User: What is the target, and where does the binder sit?

Model: It is a phage gp6-like head-tail connector protein from Erysipelotrichaceae, possibly a single domain. The site is a greasy helical patch bordered by arginines and loops. Every structure and binding outcome here is predicted, not measured.

User: Here is the target: MDKILEKVKVALRIKNSTAYDDEIETYIRACLYDLDRLNIVYEPDDPEDEIITCIICYVKSKFGSGNESYKESMKAAYRDLRMAIFLDKSHRW

And the starting minibinder: SRNELIDKFAELVQASGLDSEGRDALLEVMAQHPKNATEEEEDQFLEIVKKAIEIIKAEKAAAAQ

Predicted starting complex, target first:
Amino acid sequence: MDKILEKVKVALRIKNSTAYDDEIETYIRACLYDLDRLNIVYEPDDPEDEIITCIICYVKSKFGSGNESYKESMKAAYRDLRMAIFLDKSHRW
Amino acid sequence: SRNELIDKFAELVQASGLDSEGRDALLEVMAQHPKNATEEEEDQFLEIVKKAIEIIKAEKAAAAQ
Repeated sequence: MDKILEKVKVALRIKNSTAYDDEIETYIRACLYDLDRLNIVYEPDDPEDEIITCIICYVKSKFGSGNESYKESMKAAYRDLRMAIFLDKSHRW
Repeated sequence: SRNELIDKFAELVQASGLDSEGRDALLEVMAQHPKNATEEEEDQFLEIVKKAIEIIKAEKAAAAQ
């Protein structure tokens, strides 16, 4: 979780603050649960870059108020990445 | 097995010609399928997926009119 959270916070441009950590971790766990439903396998403590990118898109689709057009584009990106990862046999053990 | 089911499902999705929205709808159906299904239940699921593809295509064709 800690490595994932750090990478997601960098993508959100959050520095020197823990104010949003609990909220961001909730979104990360929701994303990972969604991938787990599809039998997508990844390194749990330090996931592969495509998994991290997928998590970042998911969190960007949820985090913050306003900017609904941006959030919809991030949700579409998440769905496309999730499908690509689902079809990638390197994520099925 | 679950991996064999996923491979067959992926073949159906890739052959379907559906857009991203349609493929994601099928993926959600896959996500809800029981992980401990018998081989017969897996075959029945694949038939359901084939029918769902045809329904989605028909809906898209109707909406394009």

How do they meet?

Model: The binder's first two helices cover target Leu38, Met83 and Phe86. Around them, binder Asp7, Asp24 and Glu28 pair with target Arg92, Arg82 and Arg37, respectively.

User: The first round tries His33Val, at a binder loop residue with no steady target contact. Is binding preserved?

Model: Preserved and improved, in the prediction, so Val33 is kept. It only grazes target Asn39, but binder Ile6 moves from Asn39 to Leu87, and binder Arg2 and Asn3 find new hydrogen bonds. The gain may come from this resettling.

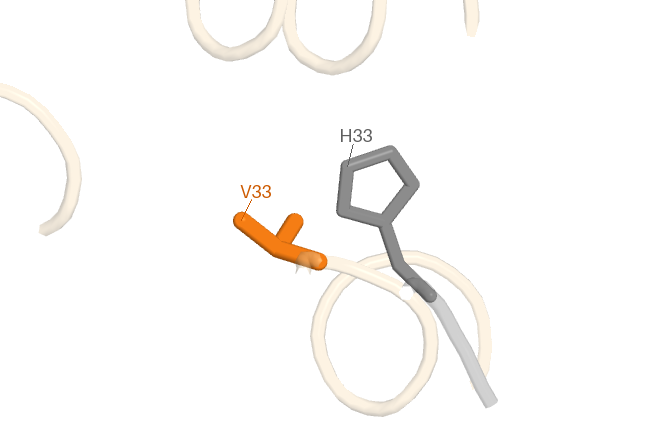
His33Val, with no target residue near enough to draw; close-ups show old side chains gray, new ones orange and target residues blue. The close-ups each come from a single predicted structure, whose polar contacts are dashed; some don't hold up in repeat predictions, and the text doesn't count them.

User: In helix 2, Ser20 hydrogen-bonds to target Asp80 and Met30 rests on Phe86. Does Ser20Arg/Met30Leu bind more tightly or more loosely than the best design so far?

Model: Far more loosely, as modelled. Arg20 forms a salt bridge with Asp80 and Leu30 touches Leu38 and Phe86, but the binder shifts and its Ile6 leaves Leu87. Either side chain might disturb the fit.

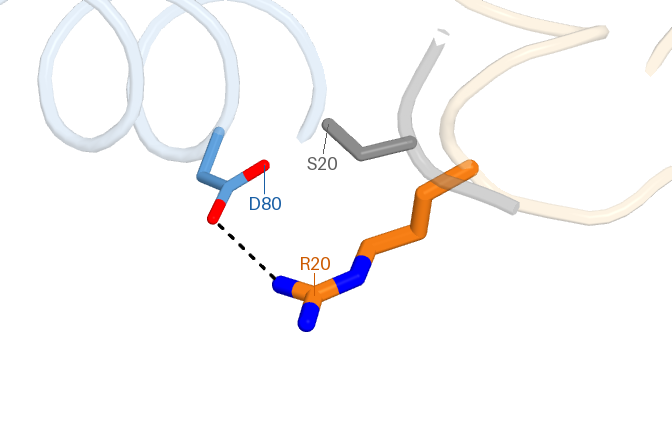
Ser20Arg beside target Asp80.

User: Met30 lies against target Phe86, and the loop's Lys35 against Trp93. Is Met30Lys/Lys35Arg expected to enhance or reduce affinity?

Model: It is expected to reduce it sharply, and no reliable pose emerges. Burying a charge against Phe86 could be costly, though Arg35 may contribute.

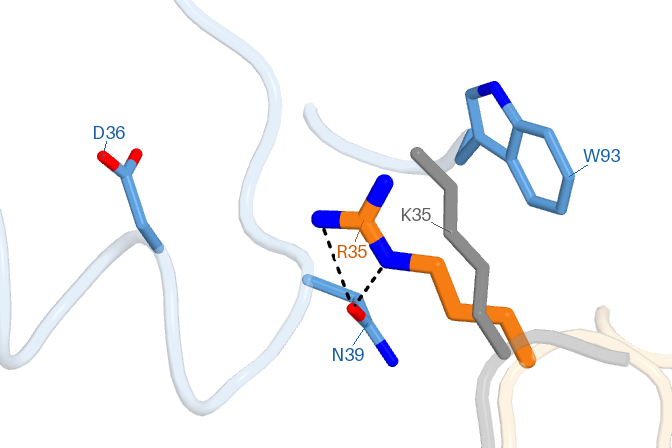
Lys35Arg with target Asp36, Asn39 and Trp93.

User: Ile48, in helix 3, has no steady target contact. How would binding shift with Ile48Lys?

Model: It is predicted to stay about level. Lys48 makes no lasting contact either, which probably explains the tolerance, although binder Arg2 loses its hydrogen bond to target Leu38. The swap is not adopted this round.

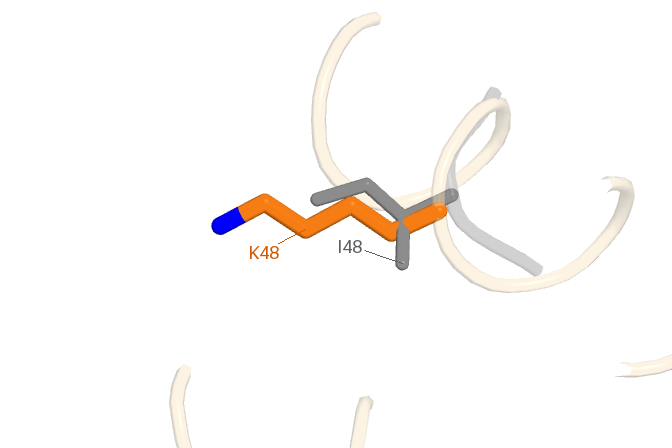
Ile48Lys, with no target residue in drawing range.

User: Asn3's backbone hydrogen-bonds to target Arg92, while Leu27 nestles among Leu38, Arg82, Met83 and Phe86. Does Asn3Leu/Leu27Asn preserve binding?

Model: No, predicted binding falls steeply, with no trustworthy pose. Polar asparagine probably suits that greasy hollow poorly, but the swaps aren't separated.

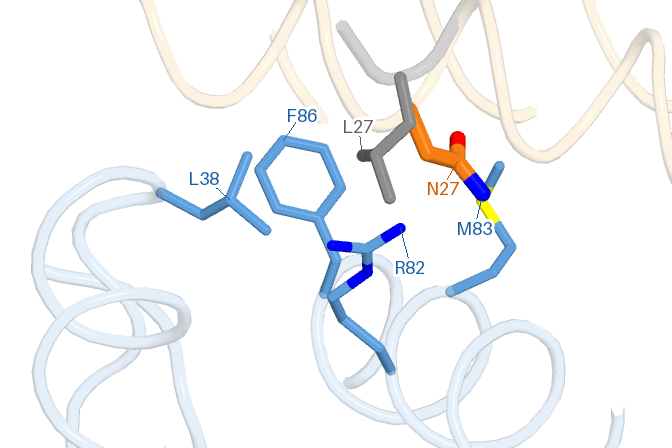
Leu27Asn laid onto the earlier pose, with target Leu38, Arg82, Met83 and Phe86.

User: Asn3Lys/Ala31Trp changes that same Arg92 partner and a helix 2 alanine touching target Arg37. Tighter or looser?

Model: Much looser, by prediction. Lys3 meets target Trp93 and Trp31 spreads over Asp34, Arg37 and Leu38, but the pose moves, and binder Ile6 and Phe9 lose Leu87 and Met83. The large ring may push the binder out of place.

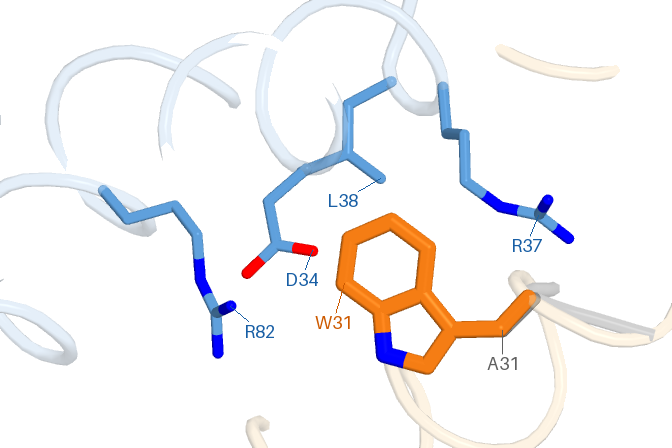
Ala31Trp with target Asp34, Arg37, Leu38 and Arg82, the old binder laid onto the new pose.

User: Ile6, in helix 1, contacts target Phe86, Leu87 and Arg92. Asp24, in helix 2, bridges Arg79 and Arg82. Is Ile6Val/Asp24Glu enhancing or reducing?

Model: It is expected to be strongly reducing. The binder shifts, Val6 retains only Phe86, and Glu24 keeps a salt bridge only to Arg82. Side-chain length seems to matter even when the chemistry is conserved.

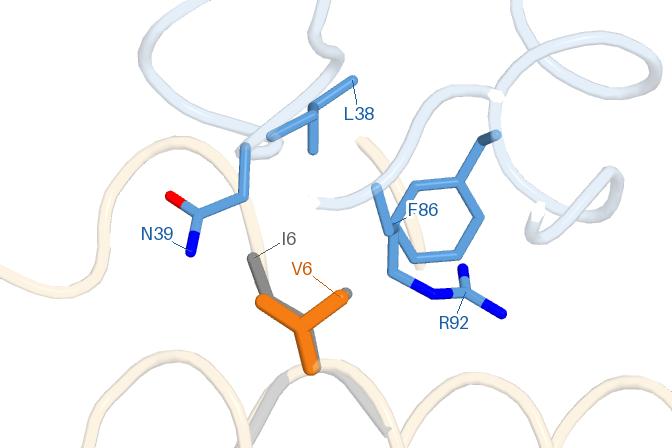
Ile6Val with target Leu38, Asn39, Phe86 and Arg92, the old binder overlaid on the new pose.

User: What would Ile6Leu/Lys35Pro do, changing the same isoleucine and the lysine on target Trp93?

Model: Modelled binding weakens greatly. In a shifted pose, Leu6 keeps Phe86 but trades Leu87 and Arg92 for Leu38 and Asn39, while Pro35 has no steady partner. Leucine's different branching or proline's rigidity could be responsible.

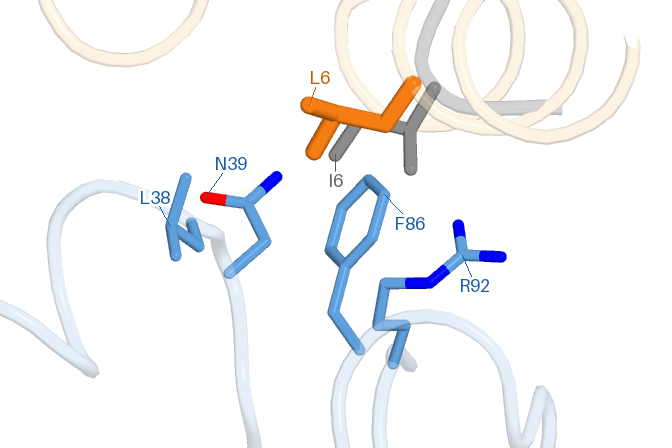
Ile6Leu with target Leu38, Asn39, Phe86 and Arg92, the old binder placed on the new pose.

User: Asp24 pairs with target Arg79 and Arg82, and its helix neighbor Glu28 with Arg37. Is binding preserved in Asp24Gln/Glu28Ser?

Model: No, it is predicted to drop drastically, leaving no dependable pose. Both swaps remove a negative charge facing arginine, which plausibly unfastens helix 2.

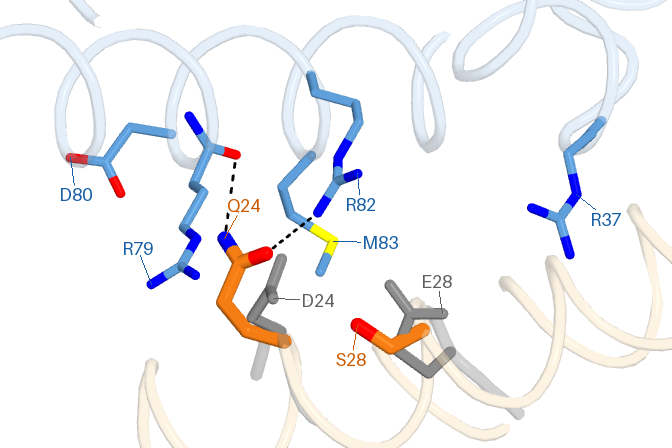
Asp24Gln/Glu28Ser with target Arg37, Arg79, Asp80, Arg82 and Met83.

User: Asp7, in helix 1, salt-bridges to target Arg92, and Ala31 touches Arg37. Is Asp7Tyr/Ala31Met tighter or looser?

Model: Looser, in the model. Tyr7 merely brushes target Ser90 and His91, Met31 adds Asp34 and Leu38, and the pose shifts. The lost charge pair and the added bulk are both plausible causes.

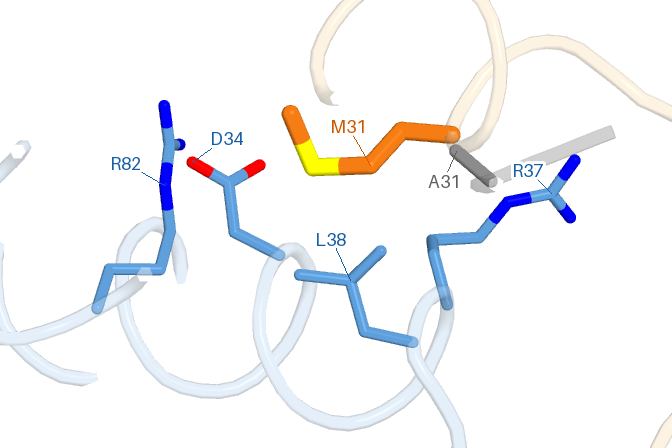
Ala31Met with target Asp34, Arg37, Leu38 and Arg82.

User: Ser20Lys/Leu27Phe replaces target Asp80's partner and the leucine among Leu38, Arg82, Met83 and Phe86. What is the expected effect on affinity?

Model: A large predicted reduction, without a credible pose. Phenylalanine may overfill the hollow, though the earlier variant with a long, positive residue at binder position 20 also fares badly.

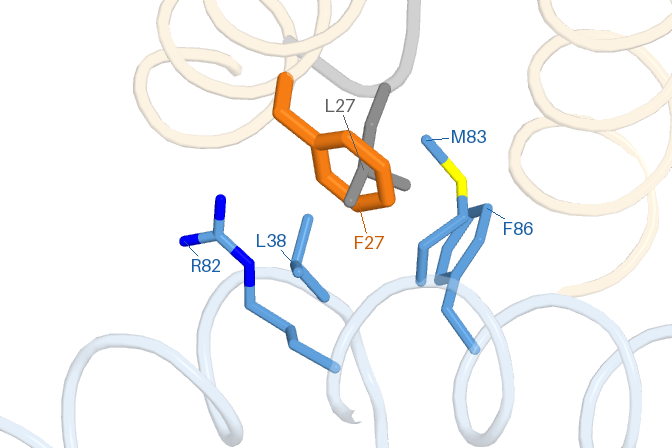
Leu27Phe with target Leu38, Arg82, Met83 and Phe86.

User: With Ile6 on target Phe86, Leu87 and Arg92, and Lys35 on Trp93, how would binding shift under Ile6Phe/Lys35Asn?

Model: It is predicted to weaken. The pose moves, Phe6 contacts Leu38, Asn39 and Phe86, and Asn35 lacks a steady partner. This echoes Ile6Leu/Lys35Pro, so poor fit at 6 or losing the lysine could explain both.

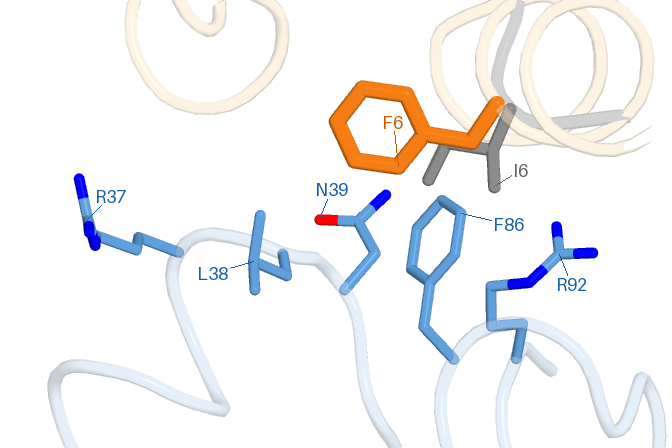
Ile6Phe with target Arg37, Leu38, Asn39, Phe86 and Arg92, the old binder laid onto the new pose.

User: Val33 just skims target Asn39. Does Val33Ala preserve binding?

Model: No, computed binding is reduced. Ala33 loses that slight touch. Since valine also beats histidine, its compact, branched shape may support the binder's loop, though the contacts reveal little.

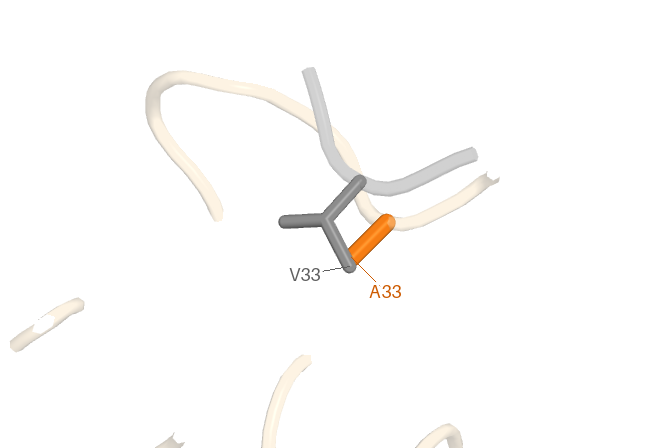
Val33Ala, with no target residue close enough to show.

User: Asp24 bridges target Arg79 and Arg82, and Ala31 sits against Arg37. Does Asp24Gln/Ala31Tyr hold more tightly or more loosely?

Model: More loosely, the prediction says. Gln24 hydrogen-bonds to Arg79's backbone, and Tyr31 to Asp34 and Arg82, but the salt bridges at 24 vanish and the binder shifts. The new bonds apparently cannot offset those changes.

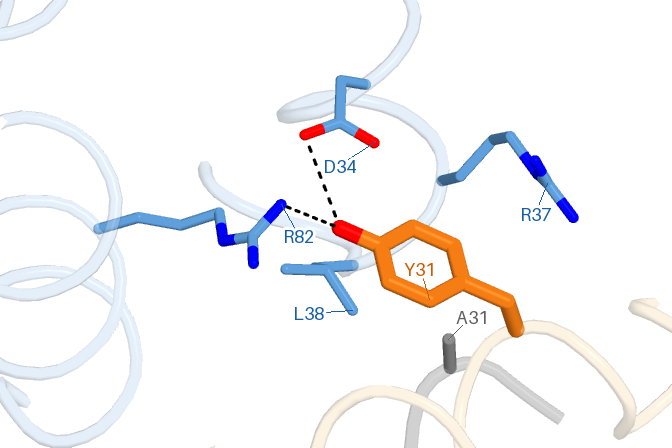
Ala31Tyr with target Asp34, Arg37, Leu38 and Arg82.

User: Near the binder's N-terminus, Arg2 hydrogen-bonds to target Leu38's backbone and touches Asn39 and Trp93, while Asn3 bonds to Arg92. Is Arg2Ile/Asn3Tyr enhancing or reducing?

Model: It is expected to be reducing. Ile2 still leans on Trp93 and Tyr3 on Arg92, but both hydrogen bonds go. Packing alone seems a poor substitute at this polar edge.

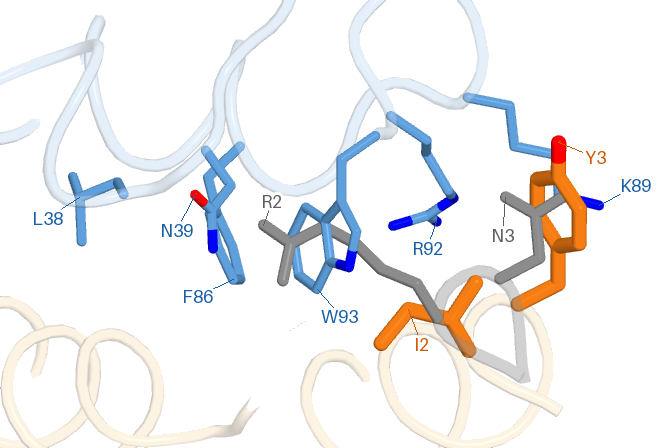
Arg2Ile/Asn3Tyr with target Leu38, Asn39, Phe86, Lys89, Arg92 and Trp93.

User: Ile6 touches target Phe86, Leu87 and Arg92, and helix 2's Arg23 grazes Asp80 and Met83. What would Ile6Arg/Arg23Gln do?

Model: It would likely weaken binding, according to the model. Gln23 only brushes Met83. Arg6 hydrogen-bonds to the backbone at Leu38 and Asn39, but loses Leu87 and puts positive charge near Arg92, which may repel it.

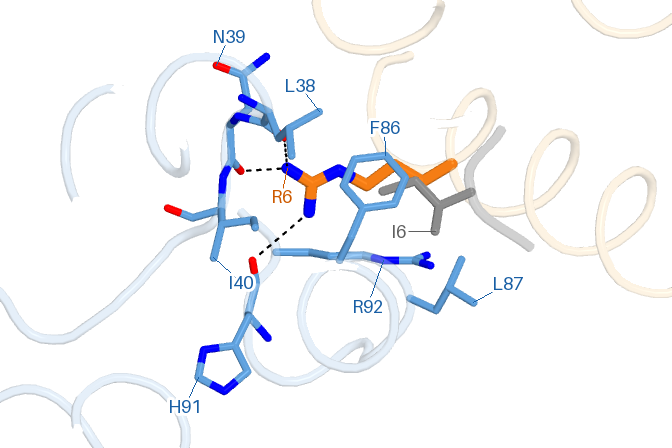
Ile6Arg with target Leu38, Asn39, Ile40, Phe86, Leu87, His91 and Arg92.

User: Glu4 and Gln14, both in helix 1, have no steady target contacts. Is binding preserved with Glu4Lys/Gln14Glu?

Model: Preserved and improved, as computed, so both swaps carry forward. Neither new residue holds onto the target. Binder Ile6 gains Trp93 while binder Arg2 loses its bond to Leu38, but the contacts don't show how the swaps help.

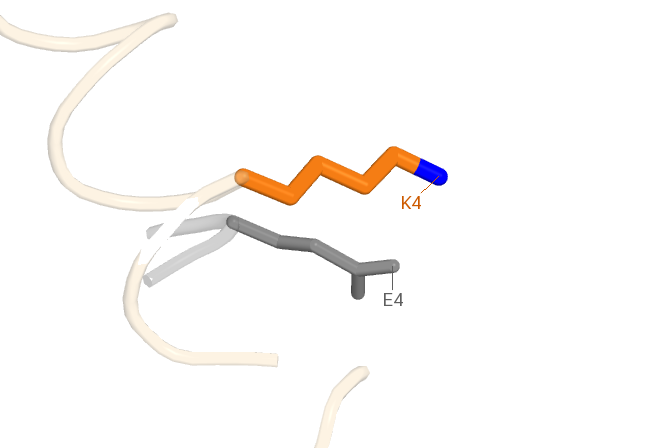
Glu4Lys, with no target residue near enough to draw.

User: Ile6 now touches target Phe86, Leu87, Arg92 and Trp93. Is Ile6Val alone tighter or looser than the best design so far?

Model: Looser, by prediction. Val6 keeps the others but loses Trp93. As this is the only swap, isoleucine's extra carbon appears to supply useful reach.

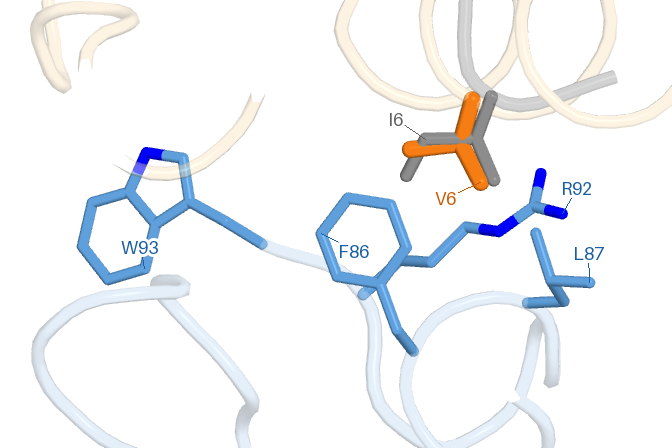
Ile6Val with target Phe86, Leu87, Arg92 and Trp93.

User: Ala10, in helix 1, touches target Leu87, while Ile48 has no steady partner. Is Ala10Leu/Ile48Lys enhancing or reducing?

Model: It is expected to be enhancing, and both swaps are kept. Leu10 rests on Leu87, and Lys48 still has no partner. Binder Glu28 gains a salt bridge to Arg82, and binder Arg2 and Val33 gain backbone hydrogen bonds to Trp93 and Asn39. Ile48Lys was neutral earlier, hinting that leucine's larger greasy surface helps, but Ala10Leu is never tried alone.

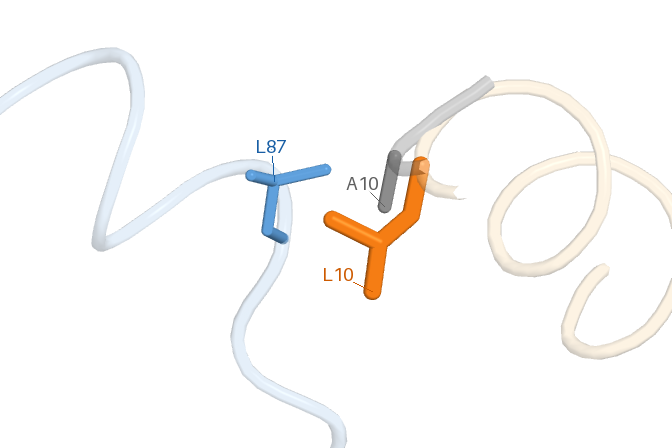
Ala10Leu beside target Leu87.

User: Which design is best overall?

Model: The one carrying Glu4Lys/Ala10Leu/Gln14Glu/His33Val/Ile48Lys. It is predicted to bind far better than the start, with a confidently modelled interface.

Its sequence is: SRNKLIDKFLELVEASGLDSEGRDALLEVMAQVPKNATEEEEDQFLEKVKKAIEIIKAEKAAAAQ

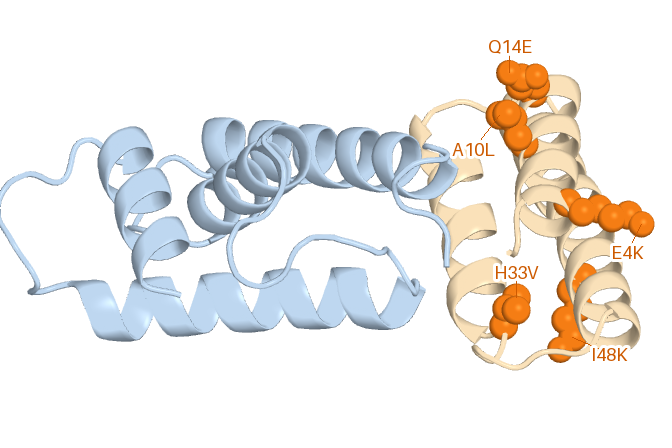
The final complex, target pale blue and binder pale orange, with side chains changed from the start as orange spheres.

User: So what does this target want from a binder?

Model: The predictions favor a closely fitted hydrophobic center. Binder Leu27 sits among target Leu38, Met83 and Phe86, and binder Ile6 spans Phe86, Leu87, Arg92 and Trp93. The binder's Phe9, Leu10 and Met30 complete that greasy cover.

Around it, they favor acids facing the target's arginines: Asp7 for Arg92, Asp24 for Arg79 and Arg82, and Glu28 for Arg37 and Arg82. They also favor small residues at binder positions 20 and 31, valine at 33, and keeping Arg2, Asn3 and Lys35 beside the target's Arg92 and Trp93.

They argue against polar or charged residues in the center, reshaping binder positions 6 or 27, neutralizing the acids, and adding bulk at 31, where extra contacts come with a displaced binder. Most of that evidence comes from paired swaps, so the individual preferences are clearest for isoleucine over valine at 6 and for valine at 33.